The surface of the SMI1/KNR4 family protein from Streptosporangiaceae that the nanobody covered was formed by short helical segments, several strands and the surrounding loops, including the C-terminal tail. It mixed acidic side chains with aromatic and aliphatic ones.

Target sequence: MIATFDDYAWFSYERFPELAEAYCFTYVRGLAPEQLVVRLGGQPEDFTPMTLEELIETRYRNSYDTAFLGATTIGDWVFIVEPNGGLGADEKIITSLSAGTRLVSHFRDVEGVEYFYWSEDGKIRFCFIADEGYAEEVPDEVMRTMQRIDADYRHLYPSDGPAFLLAEDLTGITLTPELLEGSTYLCGVIPEPR

Starting nanobody: QVQLVESGGGLVQAGGSLRLSCAASGRSFRRYDYGWFRQAQGKEREFVATITGGDGSTYYTNSVKGRFTISRDDATNTVYLQMNSLKPEDTAIYYCAADRSLPGWSVENEYRFDYWGQGTQVTVSS

A model of the two together, with the target as the first chain:
Amino acid sequence: MIATFDDYAWFSYERFPELAEAYCFTYVRGLAPEQLVVRLGGQPEDFTPMTLEELIETRYRNSYDTAFLGATTIGDWVFIVEPNGGLGADEKIITSLSAGTRLVSHFRDVEGVEYFYWSEDGKIRFCFIADEGYAEEVPDEVMRTMQRIDADYRHLYPSDGPAFLLAEDLTGITLTPELLEGSTYLCGVIPEPR
Amino acid sequence: QVQLVESGGGLVQAGGSLRLSCAASGRSFRRYDYGWFRQAQGKEREFVATITGGDGSTYYTNSVKGRFTISRDDATNTVYLQMNSLKPEDTAIYYCAADRSLPGWSVENEYRFDYWGQGTQVTVSS
Repeated sequence: MIATFDDYAWFSYERFPELAEAYCFTYVRGLAPEQLVVRLGGQPEDFTPMTLEELIETRYRNSYDTAFLGATTIGDWVFIVEPNGGLGADEKIITSLSAGTRLVSHFRDVEGVEYFYWSEDGKIRFCFIADEGYAEEVPDEVMRTMQRIDADYRHLYPSDGPAFLLAEDLTGITLTPELLEGSTYLCGVIPEPR
Repeated sequence: QVQLVESGGGLVQAGGSLRLSCAASGRSFRRYDYGWFRQAQGKEREFVATITGGDGSTYYTNSVKGRFTISRDDATNTVYLQMNSLKPEDTAIYYCAADRSLPGWSVENEYRFDYWGQGTQVTVSS
């Protein structure tokens, strides 16, 4: 079954008001949540299992100058949720996390700026920035997906439609509201680099 | 990608003024945070000032408040540091830096900034 924009219409201000306003979703193949935390300089024993609701509430009680995330496993990928966060758009972090593997992320901030990244083997293969376009040469794989998306493009909610479809094509993961809400996330603050 | 080129450094007497410029090339100038950092001989690089991309908020280290002003001109893609009442302790290499306005870490933390200029020397003599 080929994904379309309607498959992601559930990601909306009506159903997920906090995340639709500002979020970052990151997928990394071949890591577990605890391994991810160590790779980011955190201590897994300081992290706490949370539901999505607890994760969102905890983020919005804390200072926005802390790097808070929740991580869960989907298949052989770690899936990372950051309400109003941006570690998954930090090019130093995503190139490091993609060493020897594939990382896909997409991001929206409170100003409506949207980023998409595909990083693989420590290099950014493709970057899409909503008002800048593409940062690198567009791989054939992405070009074919973008052509398909343009043919179906009607209304973008929350203007991230291409990003969700690209992420599904590159990961093989269909993000559903049941998967997003039903997961238990290992959550905590990643320490600021010194 | 953003490329940054500083200019305006030089030798100035104590009490004088200089204006540093940082010409930014690349896309999305208005959406980036910009900062000035400085490094005196034998010292660690330190935060001087930041101007945010969104609302244009400014932040200064305590030792320069009231003397230095950071500003940006979106029409020319240029960031400025106006330095008044200069003191010998302001002598340093001044670096322009840019960061995508990503949430998560302090605007004063140099590790947040992905793009850096080559630096321009400011020397304040007695």

Residues were numbered sequentially along each chain, without an antibody numbering scheme. CDR1 lay against target D131 and E132, while CDR3 spanned the region from target Y64 to the tail at P193. All structures and effects on binding were computed, and none was measured. Each trial altered the best design so far, called the reference.

## Trial 1: Y111F

The Y111F variant, set against the reference, was predicted to be an equivalent binder. Binder Y111 in CDR3 had packed against target P193 and hydrogen-bonded to target K92 through its backbone. Neither contact obviously required the hydroxyl, although the variant's pose was too uncertain to confirm that they survived. The change was not kept.

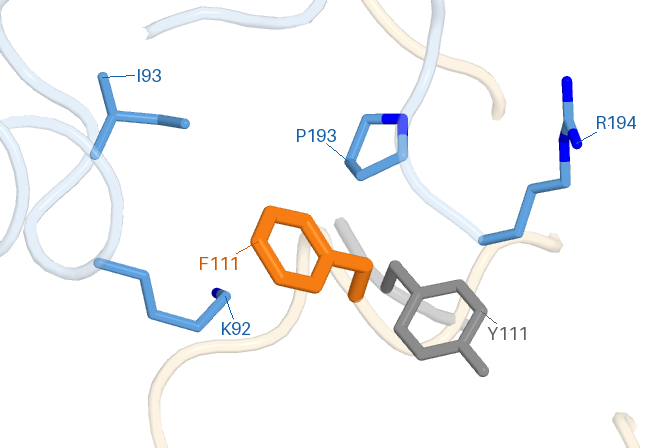
Y111F near target K92 and P193, with the old side chain gray, the new one orange and target residues blue. Throughout, dashed lines are the polar contacts of just the one model drawn; the text goes by what most predictions agree on, which may be fewer bonds.

## Trial 2: R100V

Under R100V, predicted affinity held steady. This CDR3 arginine had formed a salt bridge with target E91, hydrogen-bonded to target Y117 and touched target Y115 and I129. Valine could form neither polar bond, which suggested that they contributed little, but no reliable pose emerged. The reference stood.

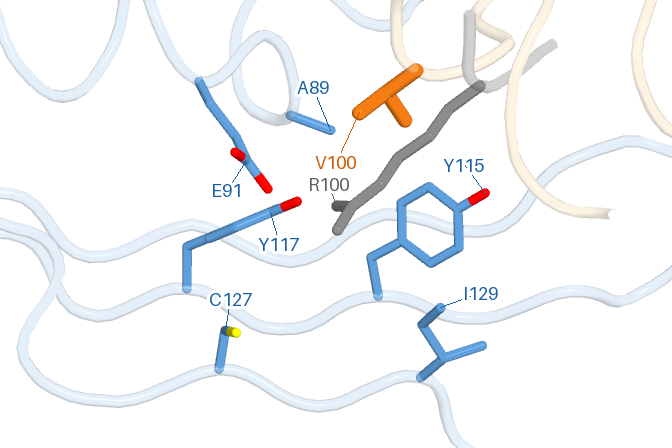
R100V near target E91, Y115, Y117 and I129.

## Trial 3: G104N

Relative to the reference, G104N did essentially nothing to predicted binding. The CDR3 glycine had paired its backbone with those of target Y64 and T66. Asparagine shifted the pairing to T66 and A67 and hydrogen-bonded to the backbone of target G86 and L87, while binder P103 lost contact with target N84. There was apparently room for a side chain, but the added polar contacts brought no net gain, and glycine was retained.

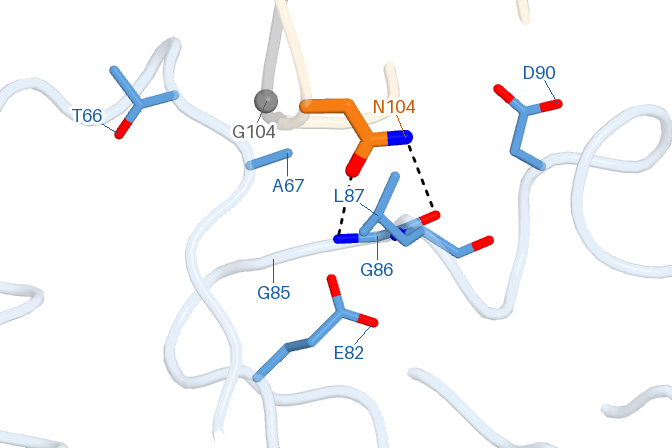
G104N among target T66, A67, G86 and L87.

## Trial 4: D114H

Within the binder, D114H increased predicted affinity. The CDR3 aspartate had formed a salt bridge with target K92 but also lay close to target D90. Histidine simply packed against K92. Relief of the repulsion between acids probably outweighed the lost bridge, even though binder D99 now approached D90. This variant became the reference.

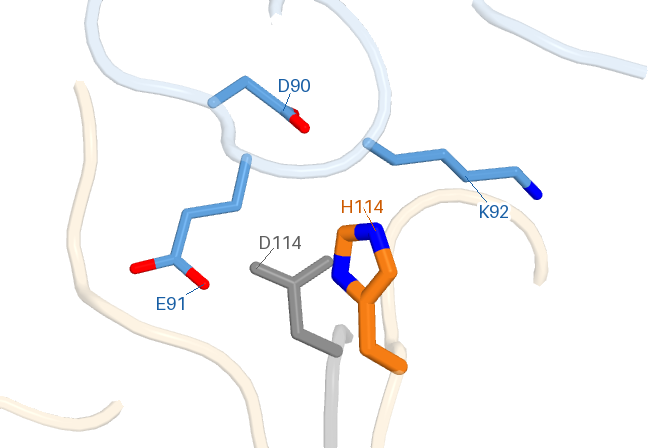
D114H beside target D90, E91 and K92.

## Trial 5: G53S/G54R/L102R/S106Y

The G53S/G54R/L102R/S106Y variant was predicted to be a much weaker binder. The CDR2 glycines and CDR3 S106 had made little or no contact in the reference, whereas binder L102 had rested on target A89, D90, F107 and Y115. Arginine may have suited that largely nonpolar patch poorly, but without a dependable pose or separate variants, no single change could be blamed. The set was discarded.

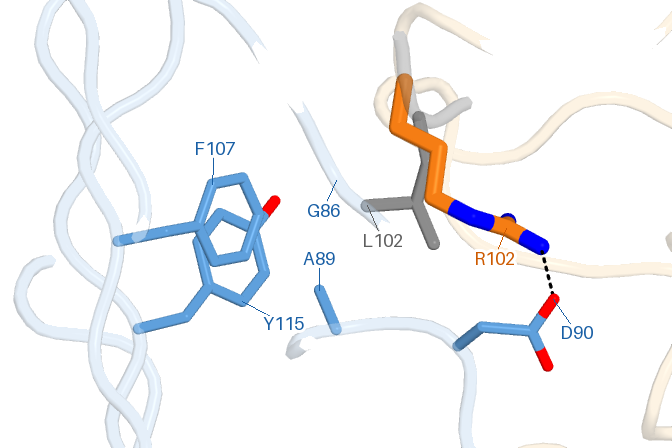
L102R near target A89, D90, F107 and Y115.

## Trial 6: R31M

Under R31M, predicted affinity fell sharply. Binder R31 in CDR1 had packed against target V113 and formed a salt bridge with target D131. Methionine offered similar length without charge, and the complex could not be modelled with confidence. This acidic region therefore seemed to need the positive charge, and arginine stayed.

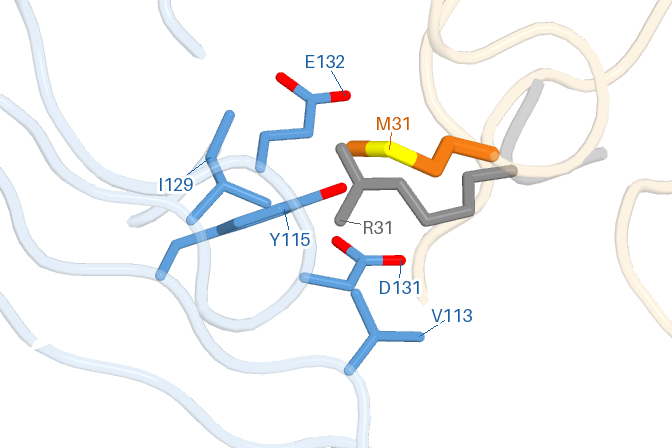
R31M laid onto the earlier design's pose, near target V113, D131 and E132.

## Trial 7: G53R/L102F/W105Y/H114K

The computed effect of G53R/L102F/W105Y/H114K was to reduce binding greatly. Binder G53 had no stable contact, L102 had covered the patch around target F107, and H114 had touched target K92. Binder W105 had lain against target L87, I93 and P191 to P193. A smaller ring there, or a lysine facing K92, could have been costly, but the uncertain pose left the cause open. None was kept.

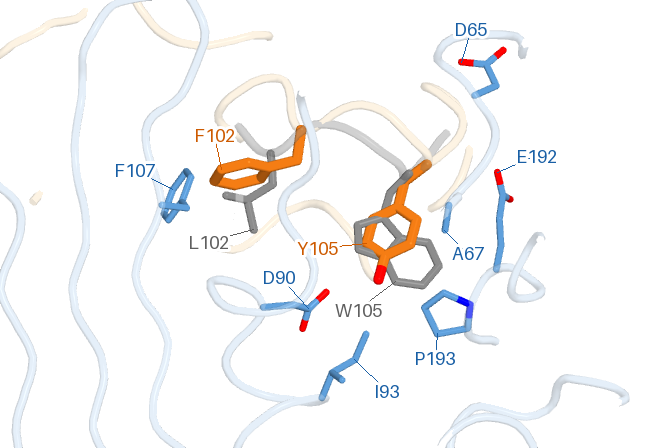
W105Y and L102F near target D90, I93, F107 and P193.

## Trial 8: G104W

The G104W change greatly increased the binder's predicted affinity. In place of glycine's backbone bonds to target Y64 and A67, tryptophan packed across target T66, A67, G85, G86 and L87. Since asparagine had reached part of this surface without benefit, the gain plausibly came from laying a broad ring over small residues and exposed backbone.

Binder R31 and Y32 also gained hydrogen bonds to target Y115 and E91, respectively, while binder S28, R100 and L102 lost some packing. The variant became the reference.

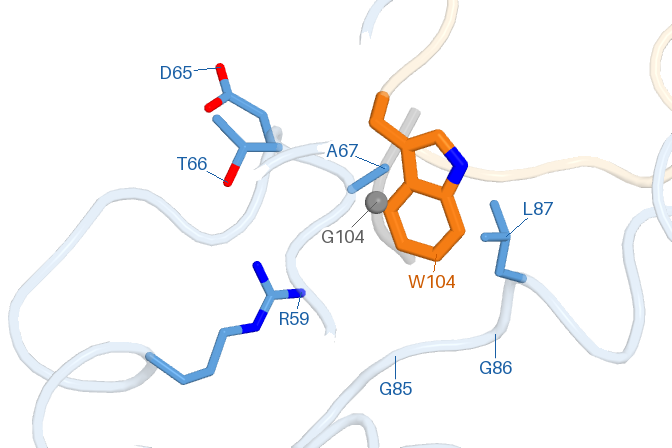
G104W against target T66, A67, G85, G86 and L87.

## Trial 9: S28Y/W105G/S106I/Y115R

Set against the reference, S28Y/W105G/S106I/Y115R was a far weaker binder in the prediction. Binder S28, S106 and Y115 had hydrogen-bonded to target E132, E192 and E91, respectively. Binder W105 had packed between target L87 and the tail and bonded to target D90. Removing its ring was a likely cost, although the changes were not separated and no trustworthy pose resulted. The reference stood.

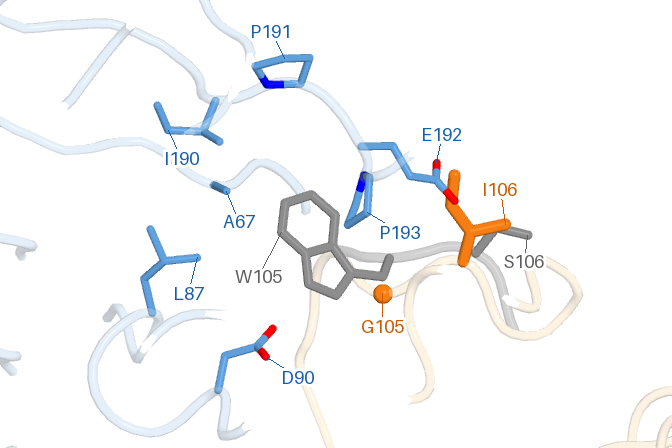
W105G and S106I laid onto the earlier design's pose, near target L87, D90, E192 and P193.

## Trial 10: S106D

Under S106D, predicted affinity dropped steeply. The backbone of binder S106 had hydrogen-bonded to target E192. Aspartate may have been repelled by that glutamate, or any larger side chain may have disturbed the loop, since tyrosine and isoleucine had also appeared in losing combinations. The pose was too uncertain to decide, and serine was retained.

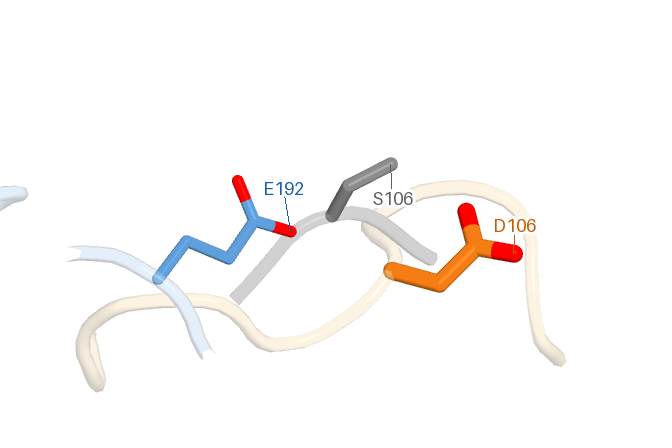
S106D beside target E192.

## Trial 11: R30S/R100L/W104G/H114D

What R30S/R100L/W104G/H114D did to predicted binding was to reduce it markedly. Binder position 30 made no lasting contact in either form. Leucine at 100 kept only the packing on target Y115. Glycine at 104 exchanged the ring's packing for backbone bonds, and aspartate at 114 again lay near target D90. Reversing two earlier gains probably accounted for much of the loss, and the set was dropped.

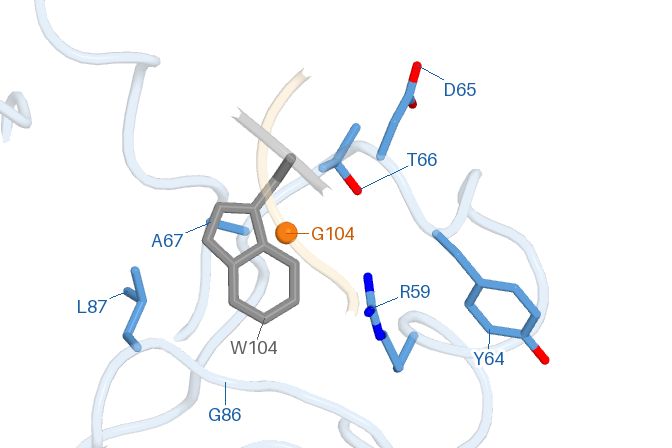
W104G near target Y64, T66, A67, G86 and L87.

## Trial 12: D99R/R100I/Y111G/F113Y

Together, the CDR3 changes D99R/R100I/Y111G/F113Y increased predicted affinity. Arginine at 99 made no stable contact but removed an acid from beside target D90 and E91. Isoleucine at 100 packed on target E91 and Y115 without the former salt bridge. Glycine at 111 gave up most contact with target K92 and the tail, and position 113 still only grazed K92.

Binder R31 meanwhile traded a salt bridge with target E132 for bridges with target D109 and E111. Reduced repulsion was a plausible benefit, but no change was isolated. All four entered the reference.

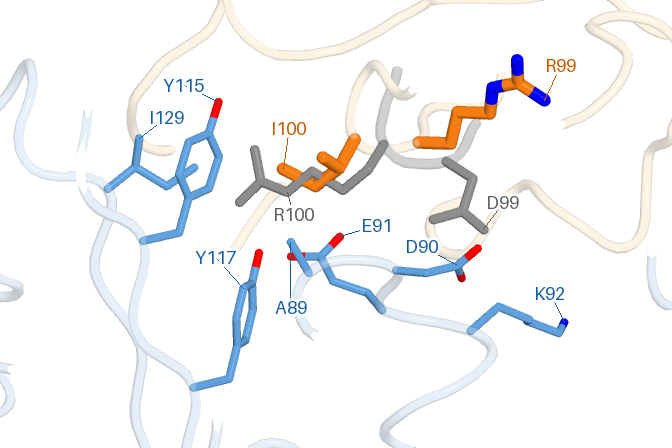
R100I and D99R near target D90, E91 and Y115.

## Trial 13: W105F

The W105F variant was expected to bind far more weakly than the reference. Tryptophan had contacted target A67, L87, I93 and P191 to P193, and hydrogen-bonded to target D90. Phenylalanine, which gave no reliable pose, was smaller and lacked a donor. Together with the losing sets containing tyrosine or glycine, this suggested that the site needed the whole indole. Tryptophan stayed.

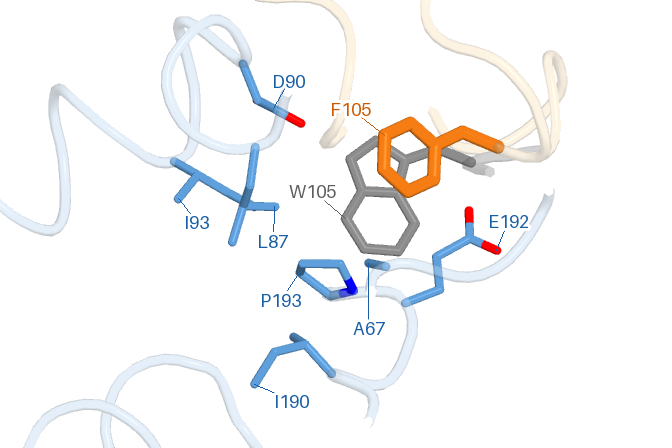
W105F laid onto the earlier design's pose, near target L87, D90, I93 and P193.

## Trial 14: Y113L

Under Y113L, computed affinity went down substantially. Binder Y113 had only brushed target K92, and the variant could not be placed reliably, so the contacts did not explain the loss. An aromatic ring may have supported the shape of CDR3. The change was not kept.

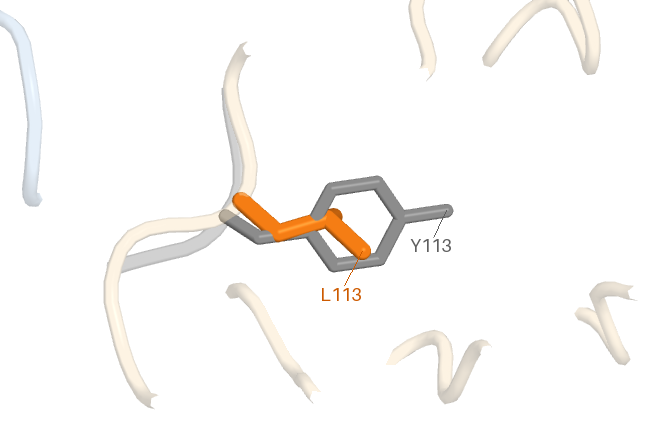
Y113L laid onto the earlier design's pose, with no target residue close enough to be drawn.

## Trial 15: N109G

The N109G change greatly reduced predicted binding. Binder N109 in CDR3 had hydrogen-bonded to target E192 and the backbone of target P193, whereas glycine made no stable contact. Binder R31 and I100 also lost contacts, suggesting that this hold on the tail steadied the wider interface. Asparagine was retained.

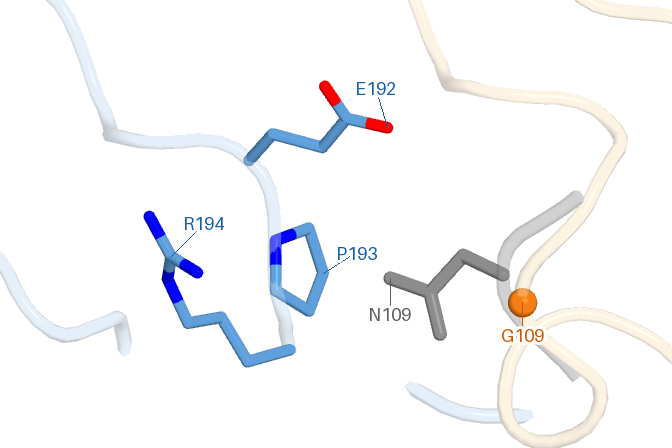
N109G near target E192, P193 and R194.

## What the predictions favored

The best design came from trial 12 and carried D99R/R100I/G104W/Y111G/F113Y/D114H. Its interface was modelled with confidence, and it was predicted to bind far better than the starting nanobody.

Final nanobody: QVQLVESGGGLVQAGGSLRLSCAASGRSFRRYDYGWFRQAQGKEREFVATITGGDGSTYYTNSVKGRFTISRDDATNTVYLQMNSLKPEDTAIYYCAARISLPWWSVENEGRYHYWGQGTQVTVSS

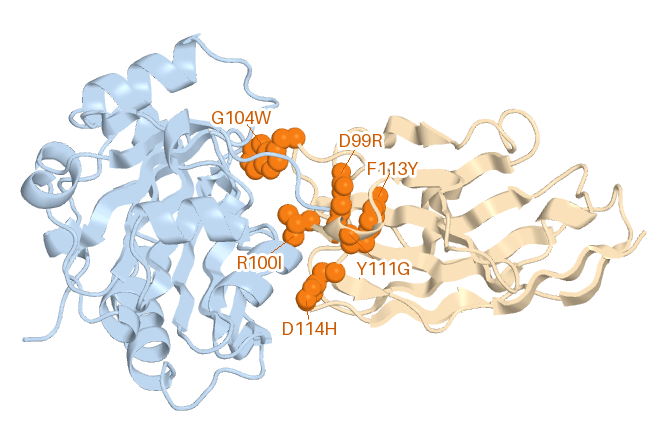
The final complex, with the target pale blue, the binder pale orange and side chains that differ from the start as orange spheres.

The predictions favored two adjacent tryptophans in the binder, W104 over target T66, A67, G85 and G86, and W105 between target L87, I93 and the tail. They also favored a positive charge at binder 31, facing the acidic region around target D109, E111 and D131, and an asparagine at binder 109 to bond with the tail. Serine at binder 106 and an aromatic residue at 113 were preferred for less certain reasons. Binder 100 tolerated a branched nonpolar side chain, while L102 was never tested alone.

The changes to avoid were acids at binder 106 and 114, and possibly 99, all close to target carboxylates, along with shrinking either tryptophan, neutralizing R31 or removing the side chain of N109.